The starting design was a nanobody modelled against an archaeal Lrp/AsnC family transcriptional regulator, lying along a target helix and reaching a neighbouring strand with CDR3.

Target sequence: MMTMGSDMEQALTALYGEDQVAAVITLKVDTKEADRIATEIAKFDVVYDVYLVTGDTDIVAKARFKNYKGLKDFVLSSLAPISGIKDTKTLMVVTTYKEGGQSRAQS

Starting nanobody: QVQLQESGGGLVQPGGSLRLSCAASGRISSSDISSWFRQAPGKEREFVAVAQWSIGKAFYADSVQGRFTVSRDDAKNTVYLQMNSLKPEDTAVYYCAILEMRYINDMTVYWGQGTQVTVSS

Predicted structure:
């Protein structure tokens, strides 16, 4: 995989820089560490939902950020250091259709 | 693998217009990020425009705001850059780029080979 250049990061920052960005984050973790890790993730102010789930992943979290830089910094500086995480996949939310039981206007 | 080919460059007088095309050989999703960059002689490559069609957003460098517009034709798998009110400082090789984002830490950037735009009397 080729490293993304600084000019492409500039383009992403321009595209998302003034809008709140949201992410769905899935984490595979050591099973015996799952409760501890979920509890740690729940303490971050940017994270508004955290679940232990069945299936091919262990923890699903939902987070909101002021901008793309905030999302990137959270993944690299806040999630990455947590011991016991085996894999993290961060899905950037493109459009929110419904949240918290309420429909959202598309922007 | 997606291959990108720019076309539509050329020599134009100040105040003139050109439309650049970026034809993709593979599928481009509406959630992929389309962008244009340019590089003038002796300068670093700089951002010109970026769009994500699925969210209906486009942003432009300050130097081209109001003069350049990105668009696309889904049927032709082609992205366009309409350049109006061209100035000598717009002279550069223009590059199309497509960012395929699977996850935040799993992105692929495809680059075109560039097309020359020269704005001169």
């Amino acid at each position: 995989m080729m490293t993304m250049g600084s000019d492409m990061e500039q383009a992403l920052t321009a595209l998302y820089g003034e809008d709140q960005v949201a992410a769905v984050i899935t984490l595979k973790v050591d099973t015996k560490e799952a409760d501890r890790i979920a509890t740690e993730i729940a303490k971050f102010d940017v994270v508004y939902d955290v679940y232990l789930v069945t299936g091919d992943t262990d923890i699903v979290a939902k987070a909101r950020f002021k901008n793309y830089k905030g999302l990137k910094d959270f993944v690299l500086s806040s999630l990455a250091p947590i011991s016991g995480i085996k894999d993290t996949k961060t899905l950037m939310v493109v459009t929110t259709y419904k949240e918290g039981g309420q429909s959202r206007a598309q922007s | 693998q997606v291959q990108l080919q720019e076309s539509g460059g050329g020599l134009v007088q100040p105040g003139g217009s050109l439309r650049l095309s970026c034809a993709a050989s593979g599928r481009i999703s509406s959630s992929d990020i389309s962008s244009w960059f340019r590089q003038a002689p002796g300068k670093e490559r700089e951002f010109v425009a970026v769009a994500q069609w699925s969210i209906g957003k486009a942003f432009y460098a300050d130097s081209v705001q109001g003069r350049f517009t990105v668009s696309r034709d889904d049927a032709k798998n082609t992205v366009y850059l309409q350049m109006n009110s061209l100035k000598p400082e717009d002279t550069a090789v223009y590059y199309c780029a497509i960012l395929e984002m699977r996850y935040i830490n799993d992105m692929t950037v495809y680059w075109g080979q560039g097309t020359q735009v020269t704005v001169s009397s």

Numbering is sequential along each chain, rather than by an antibody scheme. The binder's Phe37, Phe47, Val50, Phe59 and Leu99 covered the target's mostly hydrophobic helical face of Met8, Ala11, Leu12, Ala14 and Leu15. On either side, binder Arg45 and Lys57 formed salt bridges with target Asp7 and Asp19, respectively. In CDR3, Ile104 made a backbone-to-backbone hydrogen bond with target Thr90. All structures and effects on binding here were computed, not measured.

The first trial combined p.Ala97Asn and p.Leu99Asn, and predicted binding declined. In CDR3, Leu99 had rested on target Met8 and Leu12, while Ala97 grazed Met8. The variant had no reliable docked position, plausibly because polar amides suit that greasy surface poorly.

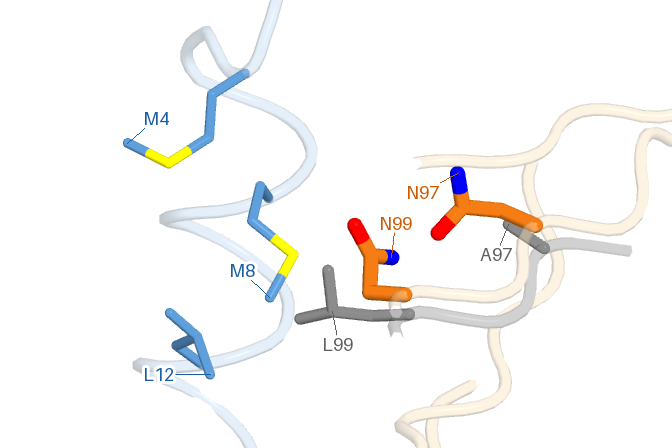
The p.Leu99Asn and p.Ala97Asn edits near target Met4, Met8 and Leu12, with old side chains gray, new ones orange and target residues blue. In every panel, a dashed line is a polar contact in that particular model; the text counts only contacts that most of the models share.

For p.Val50Arg with p.Lys57Tyr, the computed result was weaker binding. These CDR2 edits put a long, charged side chain where valine had met target Ala11 and Leu15, and removed the charge that paired with target Asp19. Either could explain why no convincing complex emerged.

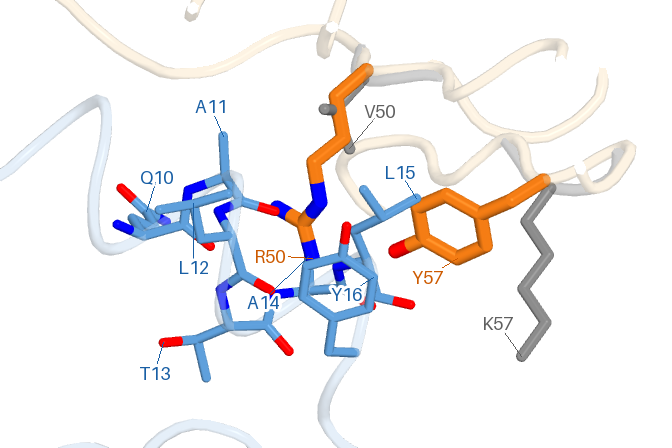
The p.Val50Arg and p.Lys57Tyr variant laid onto the earlier pose, beside target residues Gln10 through Tyr16.

The pair p.Val50Met and p.Ile55Tyr registered as roughly neutral for predicted affinity. Met50 kept valine's contacts and added target Leu12, suggesting room for a longer nonpolar side chain. Tyr55 left target Val94 to lie against Tyr16 and hydrogen-bond to Asp19. The extra contacts brought no net benefit, and the baseline stayed.

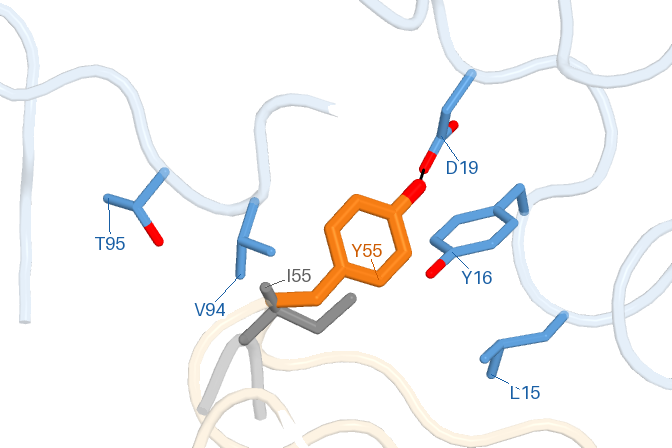
The p.Ile55Tyr edit among target Leu15, Tyr16, Asp19, Val94 and Thr95.

With p.Ser54Leu, p.Phe59Tyr and p.Tyr103Phe, the complex was expected to form about as readily as the baseline's. Leu54 turned a glancing contact with target Val94 into proper packing, but binder Gln52 lost its hydrogen bond to target Tyr16. Both aromatic swaps kept their partners: target Ala14 and Leu15 for position 59, and Lys89 and Leu91 for position 103. None was retained.

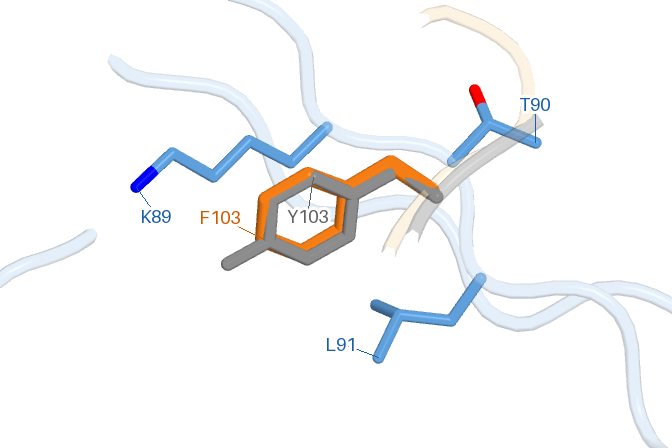
The p.Tyr103Phe edit beside target Lys89, Thr90 and Leu91.

The binder was next altered by p.Ile33Thr, p.Tyr103Phe and p.Asn105Asp, and its modelled grip loosened. No dependable pose remained. Phe103 had been tolerated in the previous combination, so suspicion fell on the others. Thr33 offered less hydrophobic surface where CDR1 had met target Leu15 and Tyr16, and Asp105 added charge at a position that had brushed target Thr88.

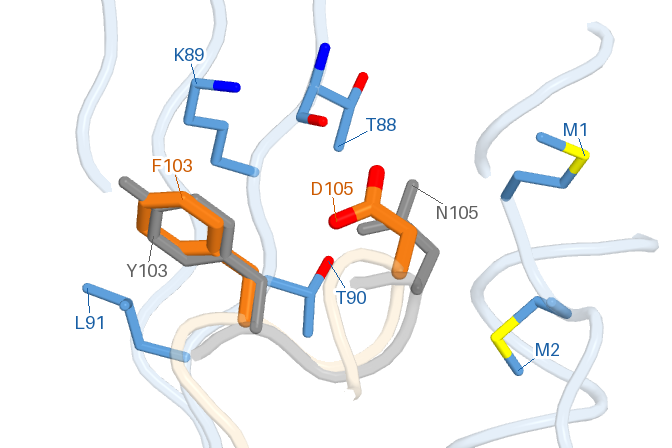
The p.Tyr103Phe and p.Asn105Asp edits near target Met1, Met2 and Thr88 through Leu91.

Making p.Ser35Arg and p.Asp106Ile brought a decline in predicted binding. Ser35 had only skimmed target Met8, and Asp106 had no persistent partner. The variant could not be placed confidently, perhaps because arginine forced a charge against the hydrophobic helix face.

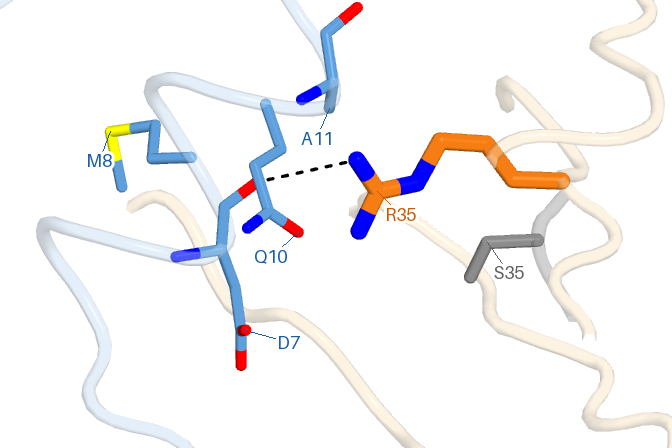
The p.Ser35Arg edit near target Asp7, Met8, Gln10 and Ala11.

Weaker binding was computed for p.Phe59Leu with p.Asp106Val. Leucine replaced the ring over target Ala14 and Leu15, but without a trustworthy pose the contacts could not explain the loss. As in the previous trial, CDR3 position 106 had become hydrophobic, which might have disturbed the loop.

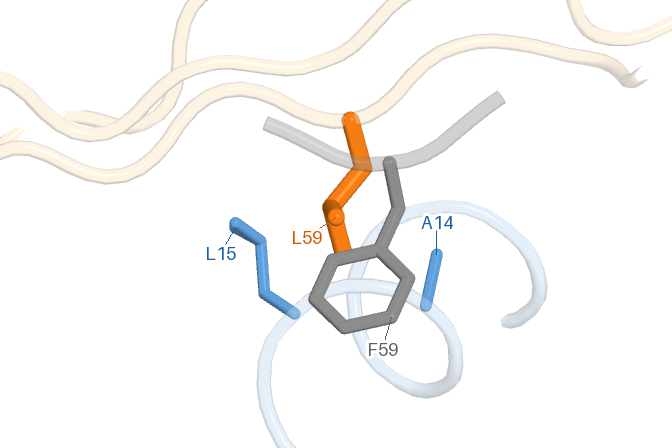
The p.Phe59Leu edit beside target Ala14 and Leu15.

The pair p.Phe59Val and p.Asp106Asn left predicted affinity about level and was not kept. Val59 still covered target Ala14 and Leu15, so a ring seemed unnecessary, and the polar Asn106 stayed clear of the target. Binder Lys57 gained packing and a hydrogen bond to the backbone at target Leu15, and binder Thr108 reached target Met1, while binder Tyr103 lost target Leu91.

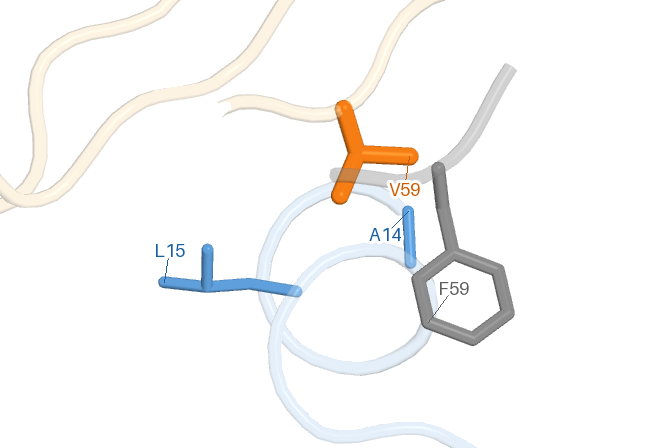
The p.Phe59Val edit beside target Ala14 and Leu15.

Given p.Ser31Thr and p.Phe59Pro, the complex was predicted to form more readily. Thr31 in CDR1 settled against target Val94, where serine had made no lasting contact, and binder Ile55 shifted from Val94 to target Tyr16. Pro59 preserved the contacts with target Ala14 and Leu15. Threonine's extra methyl group or proline's rigidity could have helped, and both entered the new baseline.

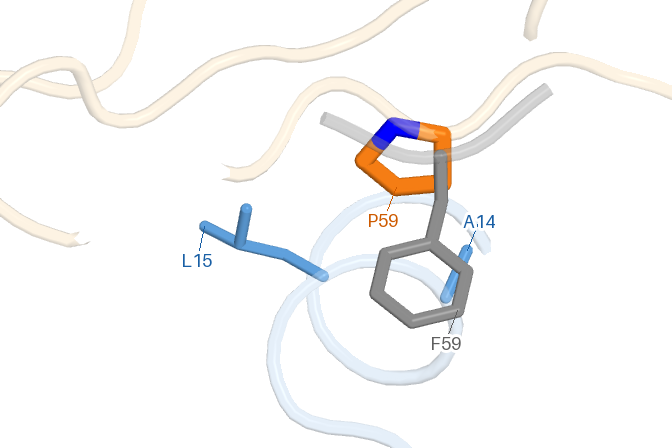
The p.Phe59Pro edit beside target Ala14 and Leu15.

Applying p.Gln52Arg, p.Lys57Arg and p.Pro59Phe loosened the modelled grip. Gln52 had touched target Leu15 and hydrogen-bonded to Tyr16, while Lys57 paired with target Asp19. Two arginines and a restored ring may have crowded CDR2, but the placement was too uncertain to tell.

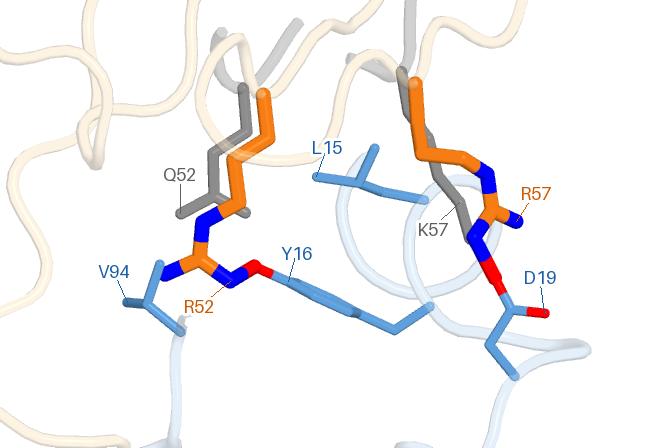
The p.Gln52Arg and p.Lys57Arg edits near target Leu15, Tyr16, Asp19 and Val94.

The next change, p.Gln52Phe with p.Leu99Tyr, produced a steep decline in predicted binding. The old side chains had sat against the target helix, Gln52 at Leu15 and Tyr16, and Leu99 at Leu12. No credible complex was found, possibly because rigid rings did not fit those spaces.

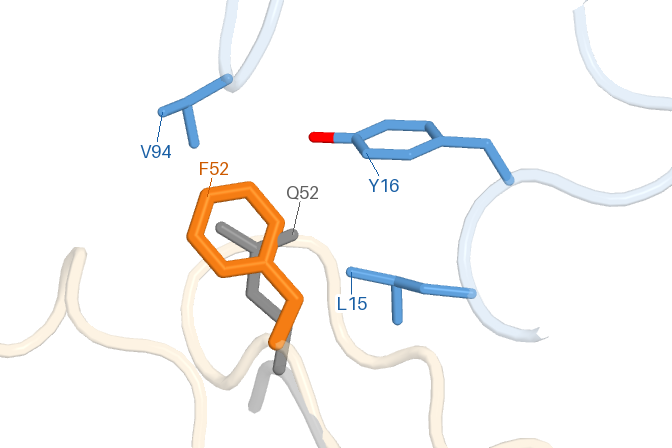
The p.Gln52Phe edit near target Leu15, Tyr16 and Val94.

For p.Ser35Met, p.Met101Ile and p.Ile104Leu, tighter binding was computed. Met35 reached target Met8, giving that methionine a nonpolar partner, and Ile101 maintained the contact with target Met92. Leu104 kept target Leu71 and Thr90, including the backbone hydrogen bond, and traded Met92 for Tyr68, Lys72 and Val75. Binder Ile55 returned from target Tyr16 to Val94. Fuller hydrophobic packing was a plausible cause, though no edit was isolated, and all three joined the baseline.

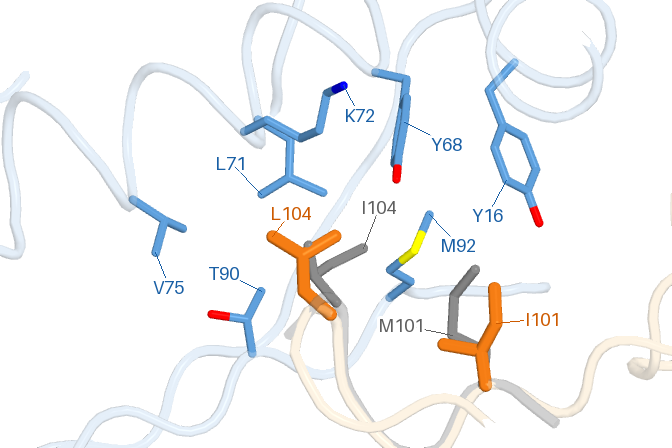
The p.Ile104Leu and p.Met101Ile edits among target Tyr16, Tyr68, Leu71, Lys72, Val75, Thr90 and Met92.

The set p.Ser54Thr, p.Lys57Asn and p.Pro59Asp registered as a predicted affinity loss. Asn57 touched target Leu15 but could not replace the salt bridge to Asp19, and Asp59 held only target Ala14. Thr54 remained peripheral. Binder Phe47 gained target Gln10, while binder Ile33 lost target Tyr16. Removing a positive charge and adding a negative one probably suited this end of the helix poorly.

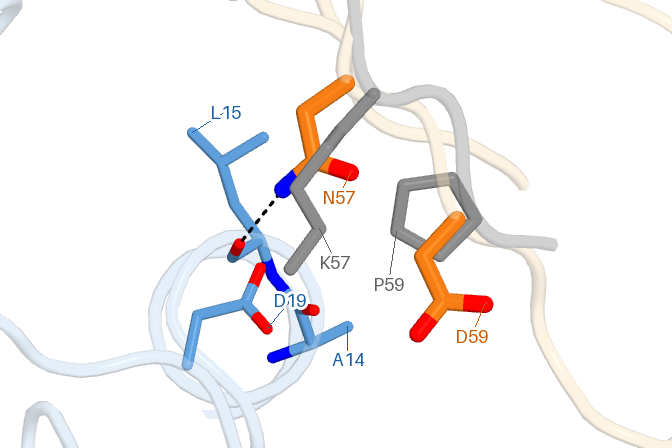
The p.Lys57Asn and p.Pro59Asp edits near target Ala14, Leu15 and Asp19.

With p.Ile55Leu and p.Leu104Ala, the complex was expected to form less readily. Ala104 retained the backbone bond to target Thr90 and touched Met92, but lost Tyr68, Leu71, Lys72 and Val75. Leu55 moved from target Val94 to Leu15 and Tyr16, while binder Gln52 picked up Val94 and the binder's Ser54 backbone hydrogen-bonded to target Thr95. Those gains apparently did not offset the emptied pocket.

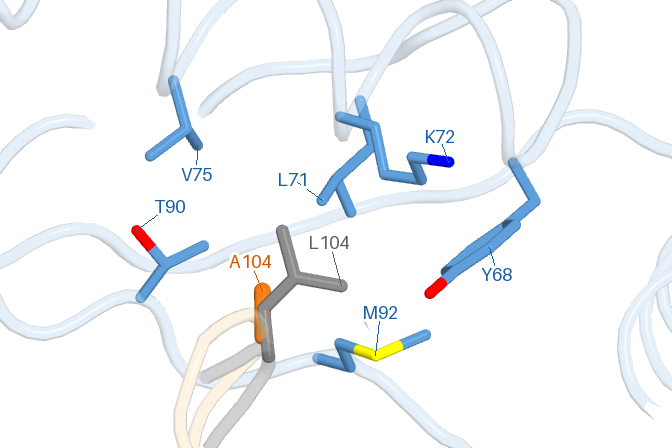
The p.Leu104Ala edit among target Tyr68, Leu71, Lys72, Val75, Thr90 and Met92.

Under p.Lys57Asn, p.Leu104Met and p.Met107Ile, the modelled grip loosened sharply. Asn57 hydrogen-bonded to the target's Leu15 backbone, but the Asp19 salt bridge was gone. Met104 lost target Tyr68, Ile107 scarcely reached target Met4, and binder Ile33 lost target Tyr16. These losses probably added up, despite binder Met35 spreading onto target Ala11 and Leu12.

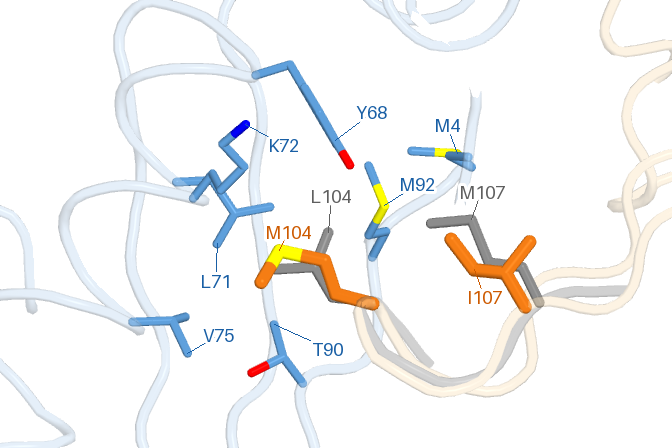
The p.Leu104Met and p.Met107Ile edits near target Met4, Tyr68, Leu71, Lys72, Val75, Thr90 and Met92.

Introducing p.Gln52Arg, p.Lys57Arg and p.Leu104Ile led to a decline in predicted binding. Arg52 kept the hydrogen bond to target Tyr16 and reached Val94. Arg57 kept the target Asp19 salt bridge and bonded to the backbone of Ala14 and Leu15. However, Ile104 fell short of target Val75, and binder Ile33 lost target Tyr16. The added polar contacts may not have repaid the lost packing and the cost of confining arginines.

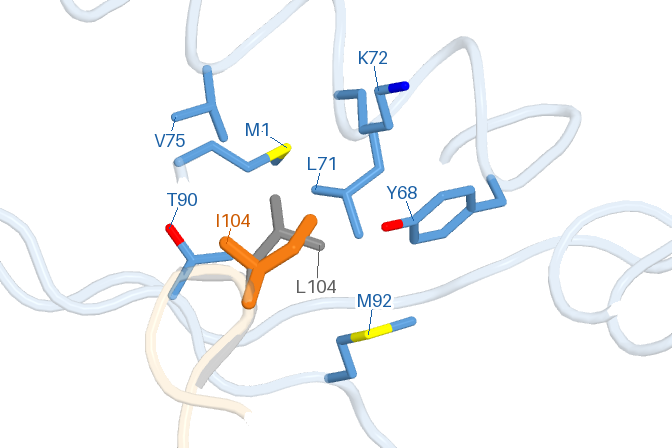
The p.Leu104Ile edit near target Met1, Tyr68, Leu71, Lys72, Val75, Thr90 and Met92.

Much weaker binding was computed for p.Ala51Val with p.Leu104Gly, and no secure pose survived. Ala51 had made only a faint contact with target Leu15. Glycine removed the side chain that filled the pocket by target Leu71 and probably made CDR3 floppier, though the bulkier Val51 could also have contributed.

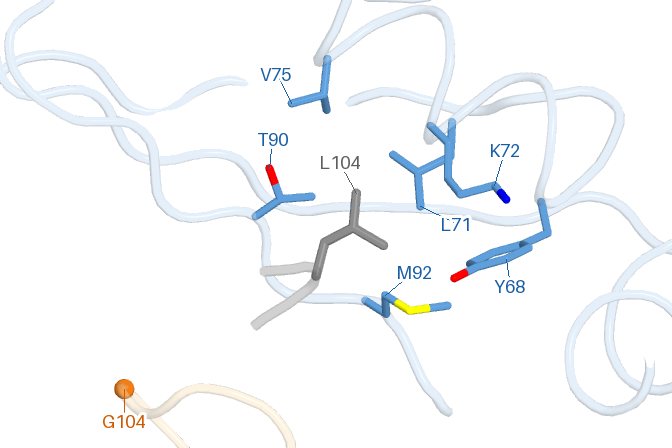
The p.Leu104Gly variant laid onto the earlier pose, among target Tyr68, Leu71, Lys72, Val75, Thr90 and Met92.

The pair p.Leu99Met and p.Ile101Trp came out as a predicted affinity loss. Met99 added target Met8 to its Leu12 contact, and Trp101 extended beyond target Met92 to Leu12, Tyr16 and Tyr68. The wider contacts did not explain the result, although the large indole might have strained the fit.

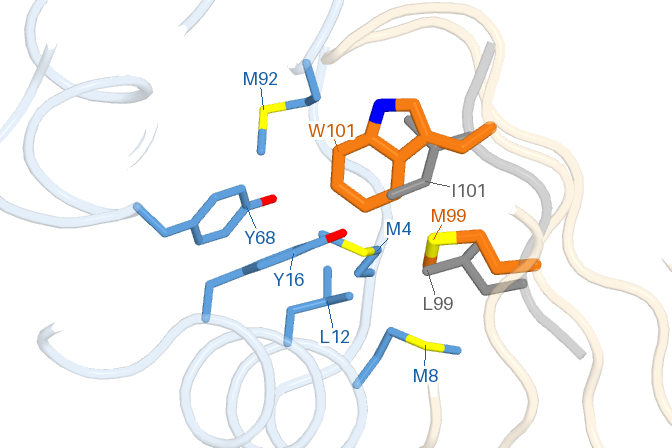
The p.Ile101Trp and p.Leu99Met edits among target Met4, Met8, Leu12, Tyr16, Tyr68 and Met92.

After p.Gln52Leu and p.Glu100Arg, the complex was predicted to form more readily, and both edits were kept. Leu52 stayed on target Leu15 but gave up Tyr16 and its hydrogen bond, and binder Ile33 also lost that tyrosine. CDR3 position 100 had no stable contact before or after, so the contacts offered little explanation. Leucine may have matched the nonpolar surface without the bulk of phenylalanine or the charge of arginine, or the charge reversal at 100 may have acted indirectly.

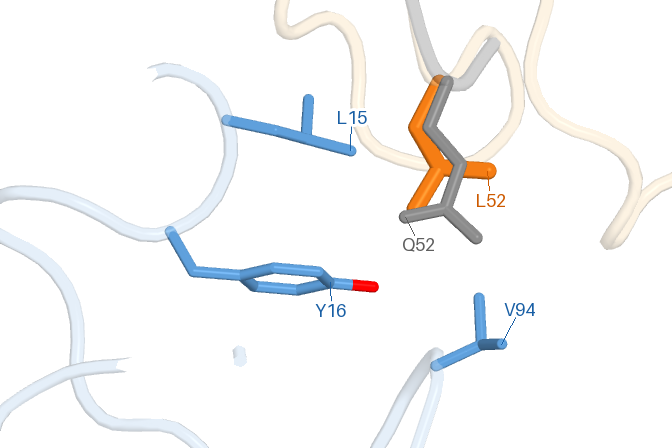
The p.Gln52Leu edit near target Leu15, Tyr16 and Val94.

That variant was the best overall, carrying p.Ser31Thr, p.Ser35Met, p.Gln52Leu, p.Phe59Pro, p.Glu100Arg, p.Met101Ile and p.Ile104Leu. Its predicted binding was far better than the starting design's, with moderate confidence in the interface.

Final nanobody: QVQLQESGGGLVQPGGSLRLSCAASGRISSTDISMWFRQAPGKEREFVAVALWSIGKAPYADSVQGRFTVSRDDAKNTVYLQMNSLKPEDTAVYYCAILRIRYLNDMTVYWGQGTQVTVSS

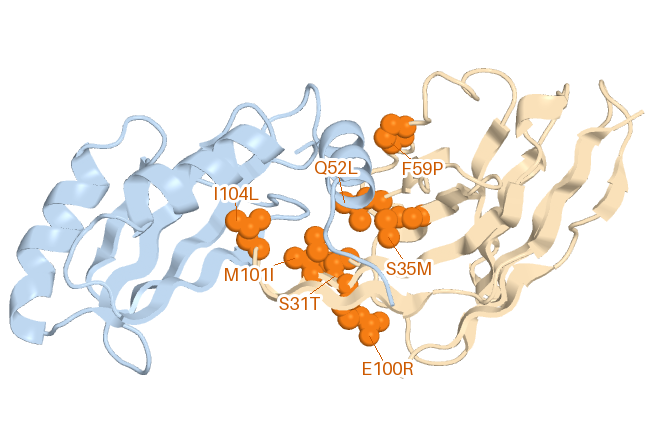
The whole final complex, with the target pale blue, the binder pale orange and side chains that differ from the start as orange spheres.

Although edits were always tested in groups, the predictions favored small to medium nonpolar side chains over the target helix from Met8 to Leu15: binder Ile33, Met35, Val50, Leu52, Pro59 and Leu99, flanked by the framework's Phe37 and Phe47. Charge belonged at the edges, with binder Arg45 facing target Asp7 and binder Lys57 facing target Asp19. Every variant that replaced that lysine fared worse.

In CDR3, the predictions favored Leu104, which filled the pocket of target Tyr68, Leu71, Lys72 and Val75 while its backbone bonded to Thr90. Binder Ile101, Tyr103 and Met107 supported it on target Met92, Leu91 and Met4, respectively, and binder Thr31 and Ile55 covered target Val94. The modelled results argued against arginine at binder positions 35, 50 or 52, large rings at 52, 99 or 101, a hydrophobic residue at 106, and shrinking 104.